The target is SixA, a putative phosphohistidine phosphatase from Desulfovibrionaceae.

Target sequence: MLIHLMQHGACLPKEVNPNQPLSPVGREQVEKSARAAAILGLRFQLVAASSKVRSIQTAEIMAGQTGYPVERIVVTDAVKAMAPTAETINFIREYEGLDSILITGHLPSLALLASAILSPGRHVEVRVENGGLMQLGLEPGKSAGTLNWALTPTQLTVLAGS

Starting nanobody (VHH) sequence: QVQLVESGGGLVQPGGSLRLSCAASGSFSENSIFGWYRQAPGKQRELVAHITSTLYTRYADSVKGRFTISRDNAKNTVYLQMNSLKPEDTAVYYCNETERGYVDGAGRRREGITSWGQGTQVTVSS

Computed backbone of the complex, before any changes:
């Protein structure tokens, strides 16, 4: 199964808006990242987001550009910022029959999840940036996955058509 | 349970305009997703437009630039402004409301729920 990990785009400070939606800059970056994903031919059989507005907005933009119905986005506590890694892995494994999934999540949990999939039992530092995209492979019954690729927001902007 | 009532359909000449309304009542969340769909005789129901609680909008290619979906949360009403109408736009127009599926940290699932209105006829003919 292909697992796509994306940190939500940059958001407004809570002092400006307590719901912390995507900032104008964050929305623009997610739009470019989603355009790059469409150019790469990415398709998802599941898109999952946390209940945070910025996570849902990021998932909606990604879904719209890749042909996923926005009403079918699944909201889950398993991908929130402080989600225990075991809960996130359990969530992912419930969908092992699917070929490709997307998670729009948060730090630190996305970096910890990537580390646990790539290097069970030994922590590795994984850099995750707002609006970046990573593709992991994880097969049923395997304890460790693979890193297929990781693209920074800058690299995704280049792919989107500069 | 959400109840949806469409209105504003009718007969209009090609090039004309109509504004459809979808009044929502009953139990629903401010996070609801609203959509307009249409079904012409002998065809499958197709998406026309939808608007999410975050105001994300999407349109069918056949209506882009002519139709606009909007949302008035104070009135719990969703609108479809239809301009430059064509005979091909002739259909029954349906409003729907969707609550997304949810999974908690323990893995307990609540499936998404979609509620439909009864529909309103739009006829574009000379």
């Amino acid at each position: 199964m292909l697992i796509h990990l994306m940190q939500h785009g940059a958001c407004l400070p809570k002092e400006v808006n307590p719901n912390q939606p995507l900032s104008p800059v964050g929305r623009e970056q997610v739009e470019k990242s989603a355009r790059a994903a469409a150019i790469l031919g990415l398709r998802f059989q599941l898109v999952a987001a946390s209940s945070k507005v910025r996570s849902i907005q990021t998932a909606e933009i990604m879904a719209g550009q890749t042909g996923y119905p926005v009403e079918r986005i699944v909201v889950t506590d398993a991908v929130k910022a402080m989600a225990p890694t075991a809960e996130t892995i359990n969530f992912i494994r419930e969908y092992e029959g699917l070929d490709s999934i997307l998670i729009t999540g948060h730090l630190p949990s996305l970096a910890l999840l990537a580390s646990a999939i790539l290097s069970p039992g030994r922590h590795v530092e994984v850099r995750v940036e707002n609006g970046g995209l990573m593709q992991l492979g994880l097969e049923p019954g395997k304890s460790a996955g693979t890193l297929n690729w990781a693209l920074t927001p800058t690299q995704l902007t280049v792919l989107a058509g500069s | 349970q959400v109840q949806l009532v469409e209105s504003g359909g009718g007969l209009v000449q090609p090039g004309g305009s109509l504004r459809l309304s979808c009044a929502a009542s009953g139990s629903f969340s401010e996070n609801s997703i609203f959509g307009w769909y249409r079904q012409a005789p002998g065809k499958q129901r197709e998406l026309v437009a939808h608007i999410t609680s975050t105001l994300y909008t999407r349109y069918a290619d056949s209506v882009k630039g002519r139709f606009t979906i909007s949302r008035d949360n104070a009135k719990n009403t969703v609108y479809l402004q239809m301009n430059s109408l064509k005979p091909e736009d002739t259909a029954v127009y349906y409003c729907n409301e969707t609550e997304r599926g949810y999974v908690d940290g323990a893995g307990r699932r609540r499936e998404g729920i979609t509620s439909w209105g009864q529909g309103t006829q739009v006829t574009v003919s000379s």

All structures and binding effects here are computed predictions, not experimental measurements.

## Trial 1: T52K + T54R

Both swaps sit in the binder's CDR2 loop (numbering is sequential along each chain, not an antibody scheme). T52 and T54 each hydrogen-bond to the target's E60 and rest against it, and T54 also touches target Q57. When it comes to this pair, predicted binding gets far worse than in the starting design, our first baseline.

The variant has no reliable placement on the target, so its contacts can't be read. Positive charges might seem natural beside a glutamate, but these long side chains may not fit where the threonines do.

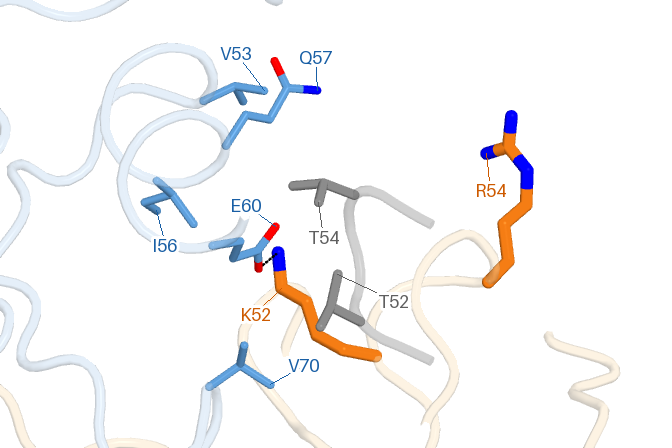
T52K + T54R near target Q57, E60 and V70, with old side chains in gray, new ones in orange and target residues in blue. These views use one predicted model apiece and draw its polar contacts as dashes; only those that persist from model to model count as bonds in the text.

## Trial 2: R100Y + R109N

In the binder's CDR3, R100 forms a salt bridge with target E60, hydrogen-bonds to the backbone of V70 and lies against I73 and V75. Binder R109 pairs with target E94 and leans on Y95. The modeled complex suggests that replacing both loosens binding relative to the baseline.

Y100 hydrogen-bonds to target E60 and touches V70, E71, I73 and V75, while N109 finds no lasting partner. Giving up salt bridges to an acidic surface is a likely cost, though neither swap can be singled out.

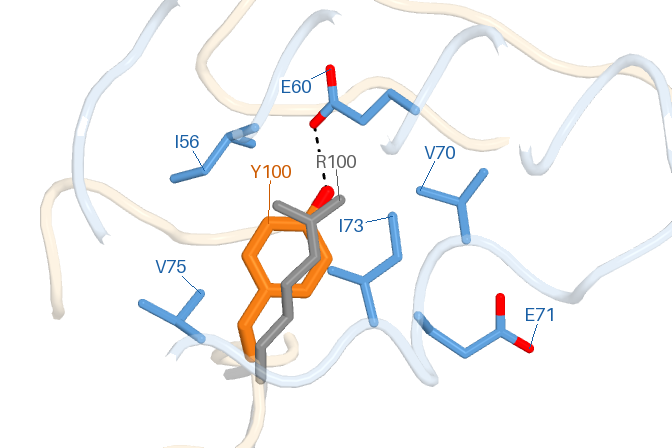
R100Y among target E60, V70, E71, I73 and V75.

## Trial 3: Y56V + G105T

The binder's Y56, in CDR2, lies across the target's helical residues E60, I61 and V70. G105, in CDR3, only grazes target D77 and E87. The binder carrying both swaps falls far short of the baseline in predicted binding.

V56 reaches only E60, and T105 settles against D77. Other contacts go too, including binder H50's with target V70. Valine is probably too short to cover the patch that the ring spans, although the threonine may share the blame.

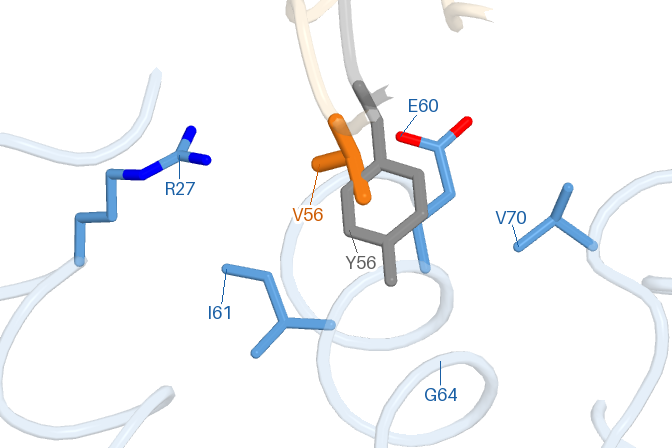
Y56V beside target E60, I61, G64 and V70.

## Trial 4: T52D

This swap puts aspartate in place of the CDR2 threonine that touches and hydrogen-bonds to target E60. Under T52D, predicted binding is much worse.

D52 sets a negative charge beside E60. Binder T54 trades its hydrogen bond to E60 for one to target Q57, and binder Y56 loses touch with E60 and V70. Repulsion seems to unsettle the neighborhood. Together with trial 1, this suggests that position 52 suits a small, neutral hydrogen-bond donor.

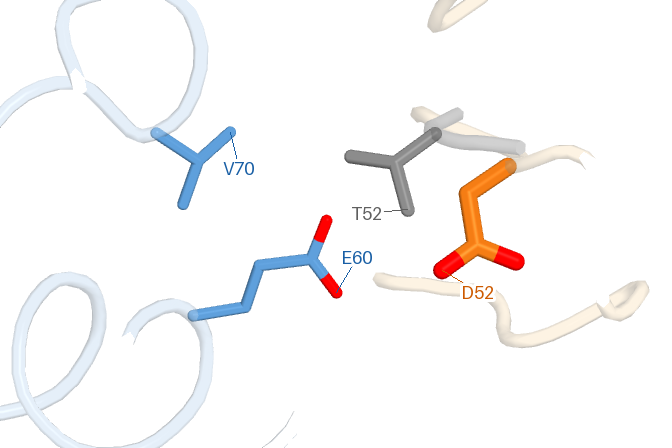
T52D next to target E60 and V70.

## Trial 5: T98V + G105S

Both positions are in CDR3, where T98 rests on target E71 and G105 skims D77 and E87. With these swaps, predicted binding stays about where it was, and neither is kept.

V98 still meets E71, as one might expect of a side chain shaped like threonine. The backbone of S105 gains a hydrogen bond to D77, while binder R100 and Y102 lose some packing. Small gains and losses may be canceling.

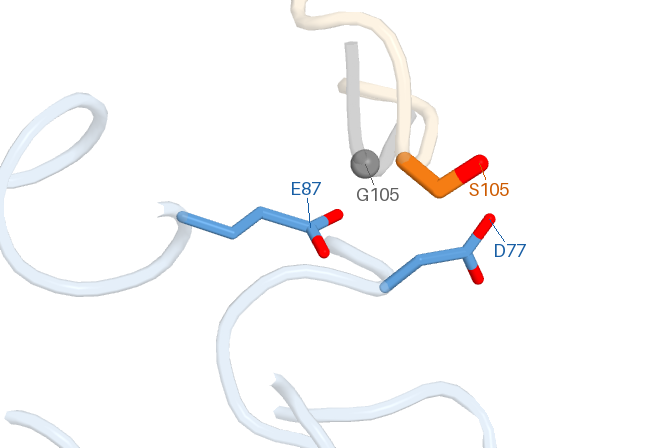
G105S with target D77 and E87.

## Trial 6: D104R

The binder's D104 sits in CDR3 and makes only glancing contact with target T76 and D77. The model suggests that reversing its charge greatly weakens binding.

R104 hardly reaches D77. Around it, contacts shift: binder V103 and A106 pick up target V74 and N90, respectively, but binder Y102 loses its hydrogen bond to D77, and T98 and R100 lose packing. The aspartate may help shape the loop, a job that needs little direct contact with the target.

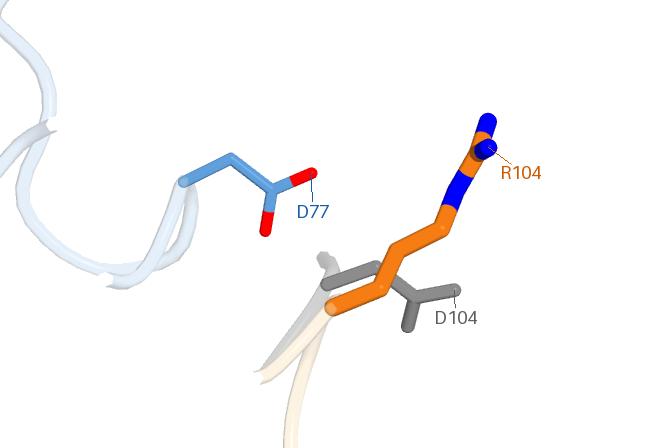
D104R near target D77.

## Trial 7: G105K

Here lysine replaces the CDR3 glycine that brushes the target's acidic D77 and E87. The binder carrying G105K is predicted to bind less well than the baseline.

K105 only skims E87 and forms no salt bridge. Meanwhile, binder R100 slips off target V75, and binder Y102 no longer packs against D77. Since serine appears tolerable here, the trouble may be a long, charged side chain disturbing the loop.

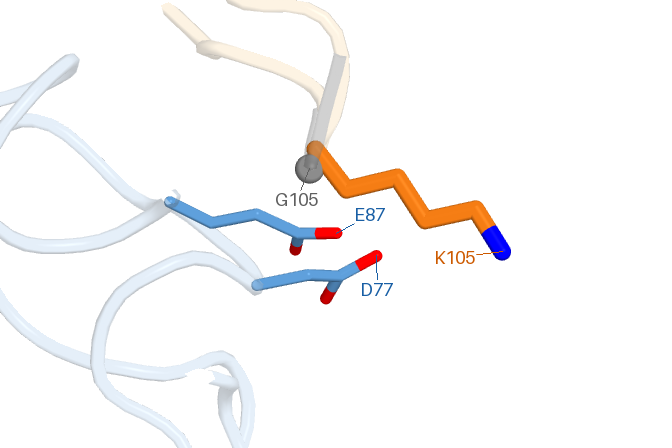
G105K alongside target D77 and E87.

## Trial 8: Y56N + R109M

Binder Y56 covers target E60, I61 and V70, while binder R109 bridges to E94 and touches Y95. Under this pair of swaps, computed binding is worse.

N56 keeps only the contact with E60, and M109 scarcely reaches Y95. Asparagine lacks the ring's broad surface and methionine lacks arginine's charge, so either loss, or both, could explain the drop.

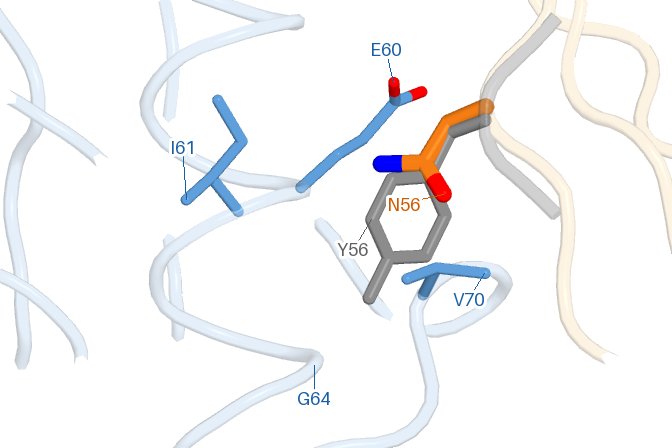
Y56N facing target E60, I61, G64 and V70.

## Trial 9: D104P

Proline now replaces the CDR3 aspartate at the fringe of target T76 and D77. When it comes to D104P, predicted binding gets far worse.

No trustworthy pose emerges, so contacts can't explain the result. Proline restricts the backbone, and the neighboring binder residue V103 uses its backbone to hydrogen-bond with target V75, T76 and D77. As with arginine at 104, a change in loop shape is a plausible cause.

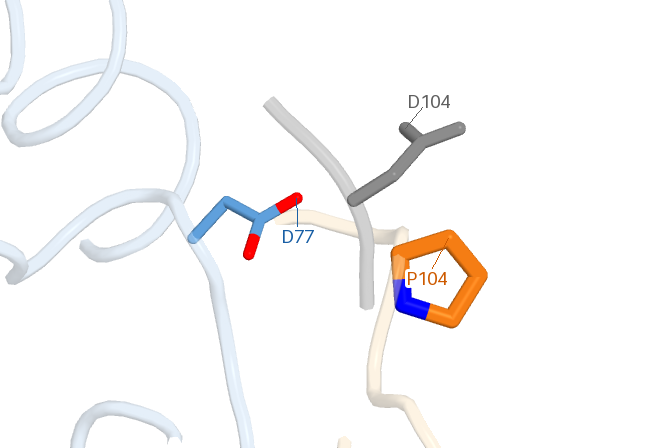
D104P near target D77, with the variant laid onto the earlier design's pose.

## Trial 10: D104A + R109I

These CDR3 swaps remove D104, with its faint contact to target T76 and D77, and R109, the partner of target E94 and Y95. The modeled complex points to much looser binding than the baseline's.

A104 has no stable contact, and I109 lies against target V74. Binder H50, R100 and Y102 all lose packing. The missing salt bridge may contribute, but every variant lacking D104 has fared very poorly, which hints that the aspartate itself matters.

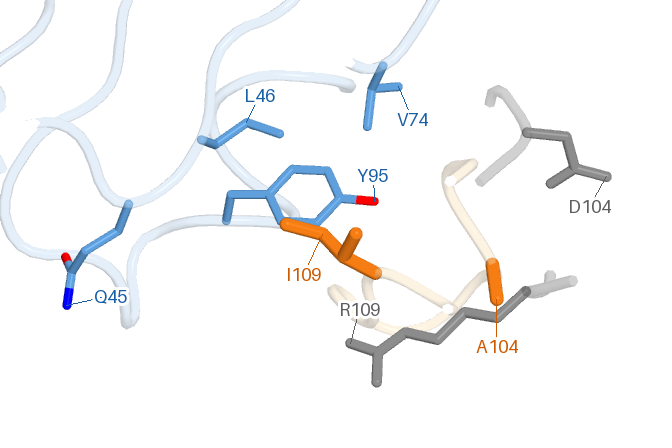
D104A + R109I with target Q45, L46, V74 and Y95, the old binder laid onto the new pose.

## Trial 11: F34R + G101E

F34, in CDR1, has no regular contact with the target. G101, in CDR3, makes a backbone-to-backbone hydrogen bond with V75 on a target strand. The binder carrying both swaps outperforms the baseline in predicted binding and becomes the new baseline.

E101 keeps the backbone bond and adds packing against target V74, although binder R100 loses its packing on E60. R34 still has no steady partner on the target. The extra surface against the strand is an appealing explanation, but R34 could act indirectly, and this trial can't separate the two.

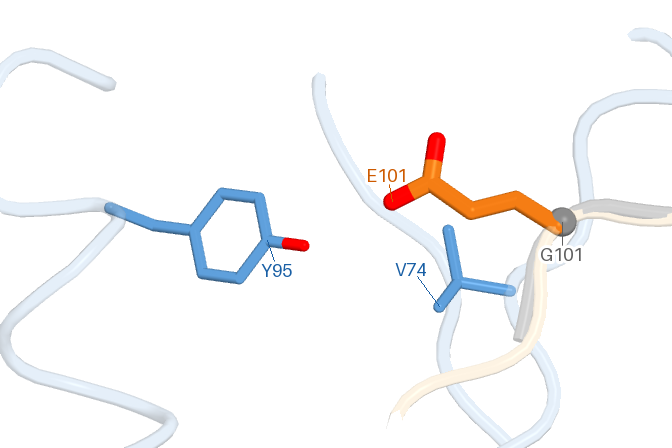
G101E beside target V74 and Y95.

## Trial 12: Y56S + R100P

In the new baseline, binder Y56 touches target E60 and V70. Binder R100 holds its salt bridge to E60, its bond to the V70 backbone and its packing on I73 and V75. Under Y56S + R100P, predicted binding is far worse.

The model cannot place this variant with confidence. The swaps strip large side chains from the same patch, and proline may also distort CDR3 just where it meets the target strand.

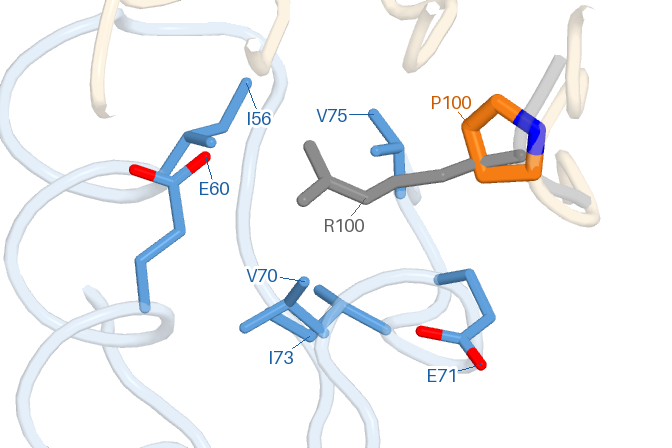
R100P among target E60, V70, E71, I73 and V75.

## Trial 13: I33V

The binder's I33, in CDR1, rests against target E71, and valine shortens it by one carbon. With I33V, predicted binding gets better, so it joins F34R + G101E in the baseline.

V33 touches both target V70 and E71, and binder R100 gains contact with E71 as well. A smaller side chain reaching more of the target suggests that the trim lets the surfaces sit closer together.

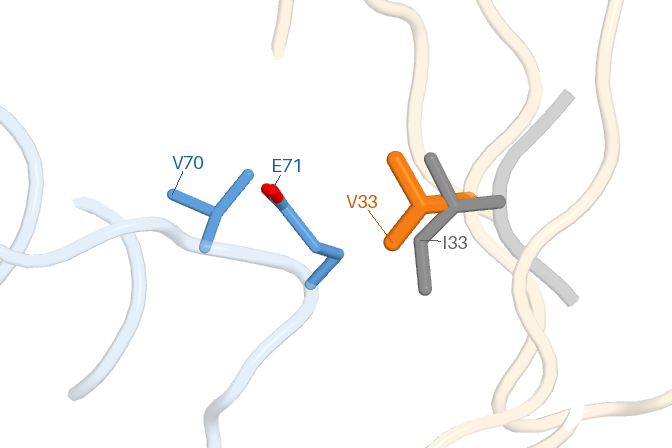
I33V next to target V70 and E71.

## Trial 14: Y102F

In CDR3, Y102 lies against target V75 and D77 and hydrogen-bonds to D77. Phenylalanine removes just its hydroxyl. The modeled complex suggests that binding is essentially unchanged, and the baseline keeps tyrosine.

F102 loses the hydrogen bond but preserves the packing. The ring therefore seems to do most of the work, perhaps because a bond to an exposed aspartate has to compete with water.

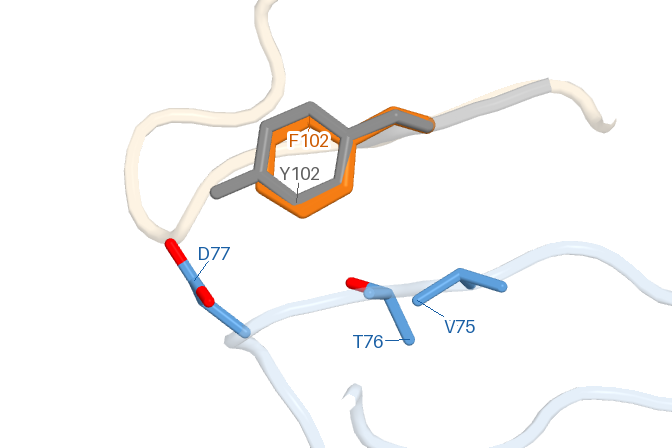
Y102F with target V75, T76 and D77.

## Trial 15: G105S

Serine is now tried alone at the CDR3 glycine that grazes target D77 and E87. This binder roughly matches the baseline in predicted binding, and the swap is not kept.

The backbone hydrogen bond to D77 appears again, this time without losses elsewhere. Evidently an extra hydrogen bond at the edge of an interface need not bring a predicted gain.

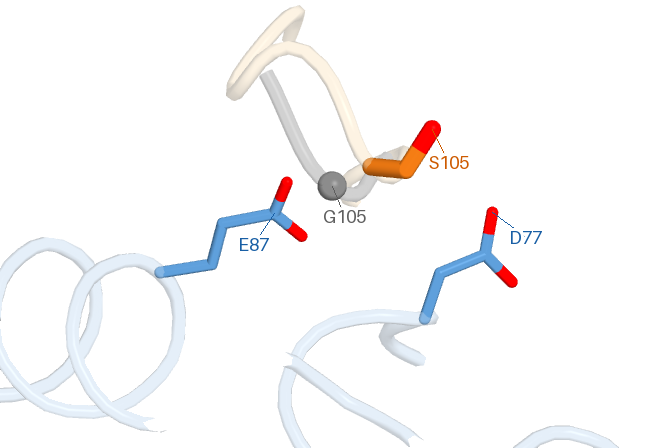
G105S near target D77 and E87.

## Trial 16: T98V

The other half of trial 5 replaces the hydroxyl of binder T98, a residue that leans on target E71, with a methyl group. Under T98V, computed binding is about the same, so threonine stays.

V98 keeps the contact with E71, although binder R100 loses its own. Compact shape probably matters more than polarity at position 98.

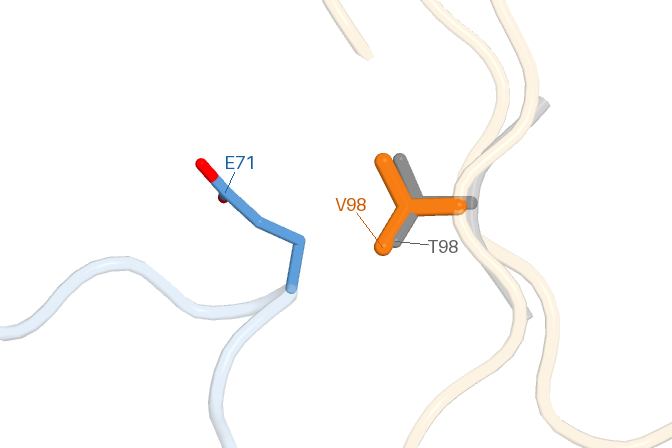
T98V beside target E71.

## Trial 17: T98W + Y102A

One CDR3 swap enlarges T98, next to target E71. The other shrinks Y102, which covers target V75 and D77 and hydrogen-bonds to the latter. For this pair, predicted binding gets much worse.

W98 packs against E71 and bonds to its backbone, while A102 only brushes V75. Given that phenylalanine is tolerated at 102, losing the ring is a likely cause, though the bulk of tryptophan can't be ruled out.

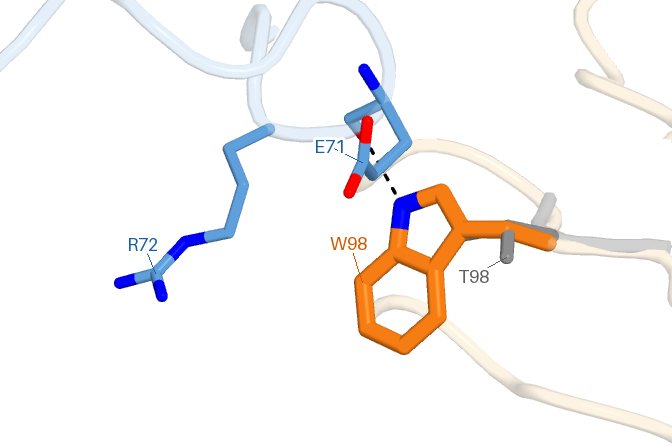
T98W with target E71 and R72.

## Trial 18: N31Y + R58T

N31, in CDR1, touches target V75, and R58, in CDR2, hydrogen-bonds to the backbone of target G64. The model suggests that swapping both leaves binding about the same, and the baseline stands.

Y31 spreads over target S51, I56 and V75, while T58 makes no lasting contact. A gain at one position may offset a loss at the other, or neither may matter much.

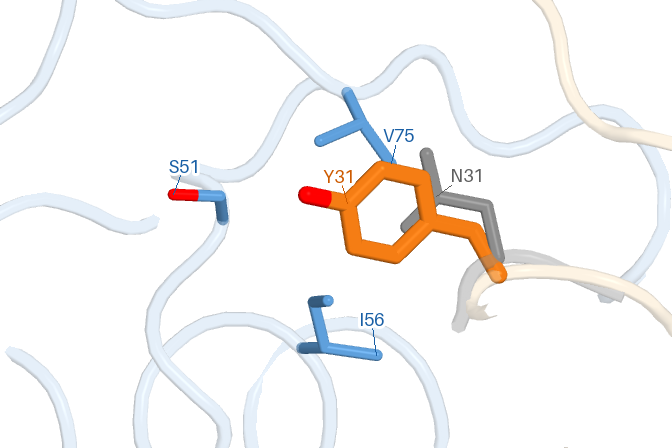
N31Y among target S51, I56 and V75.

## What this target wants

The best design overall carries I33V + F34R + G101E and is predicted to bind better than the start, with a confidently modeled interface.

Final sequence: QVQLVESGGGLVQPGGSLRLSCAASGSFSENSVRGWYRQAPGKQRELVAHITSTLYTRYADSVKGRFTISRDNAKNTVYLQMNSLKPEDTAVYYCNETEREYVDGAGRRREGITSWGQGTQVTVSS

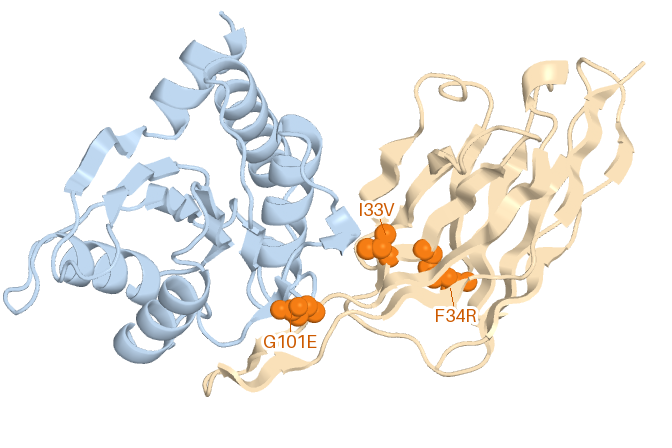
The whole final complex, with the target in pale blue, the binder in pale orange and the side chains changed by I33V + F34R + G101E as orange spheres.

The predictions favor a binder that grips two neighboring features. The first is the target's helical patch around E60 and V70. It suits small, neutral hydrogen-bond donors at binder positions 52 and 54, a broad aromatic ring at 56 and arginine at 100, though much of that evidence comes from paired swaps. At binder position 33, valine does better than isoleucine.

The second is the target's stretch from V74 to D77, which binder residues 101 and 103 hold through backbone hydrogen bonds. Here the predictions favor an aromatic ring at binder position 102 and aspartate at 104, despite how little the latter touches. Glutamate at 101 and arginine at 34 are supported only as a pair. Binder R109, which hydrogen-bonds to target Y95 in the final model, looks worth keeping, while 98 accepts threonine or valine and 105 accepts glycine or serine.

The models argue against a negative charge at binder position 52, long cationic side chains at 52 and 54 together, lysine at 105, replacing D104 and, less certainly, removing the rings at 56 and 102. Although this surface is acidic, simply adding positive charge beside it brings no predicted benefit: side chains apparently have to fit, and leave the loops in position.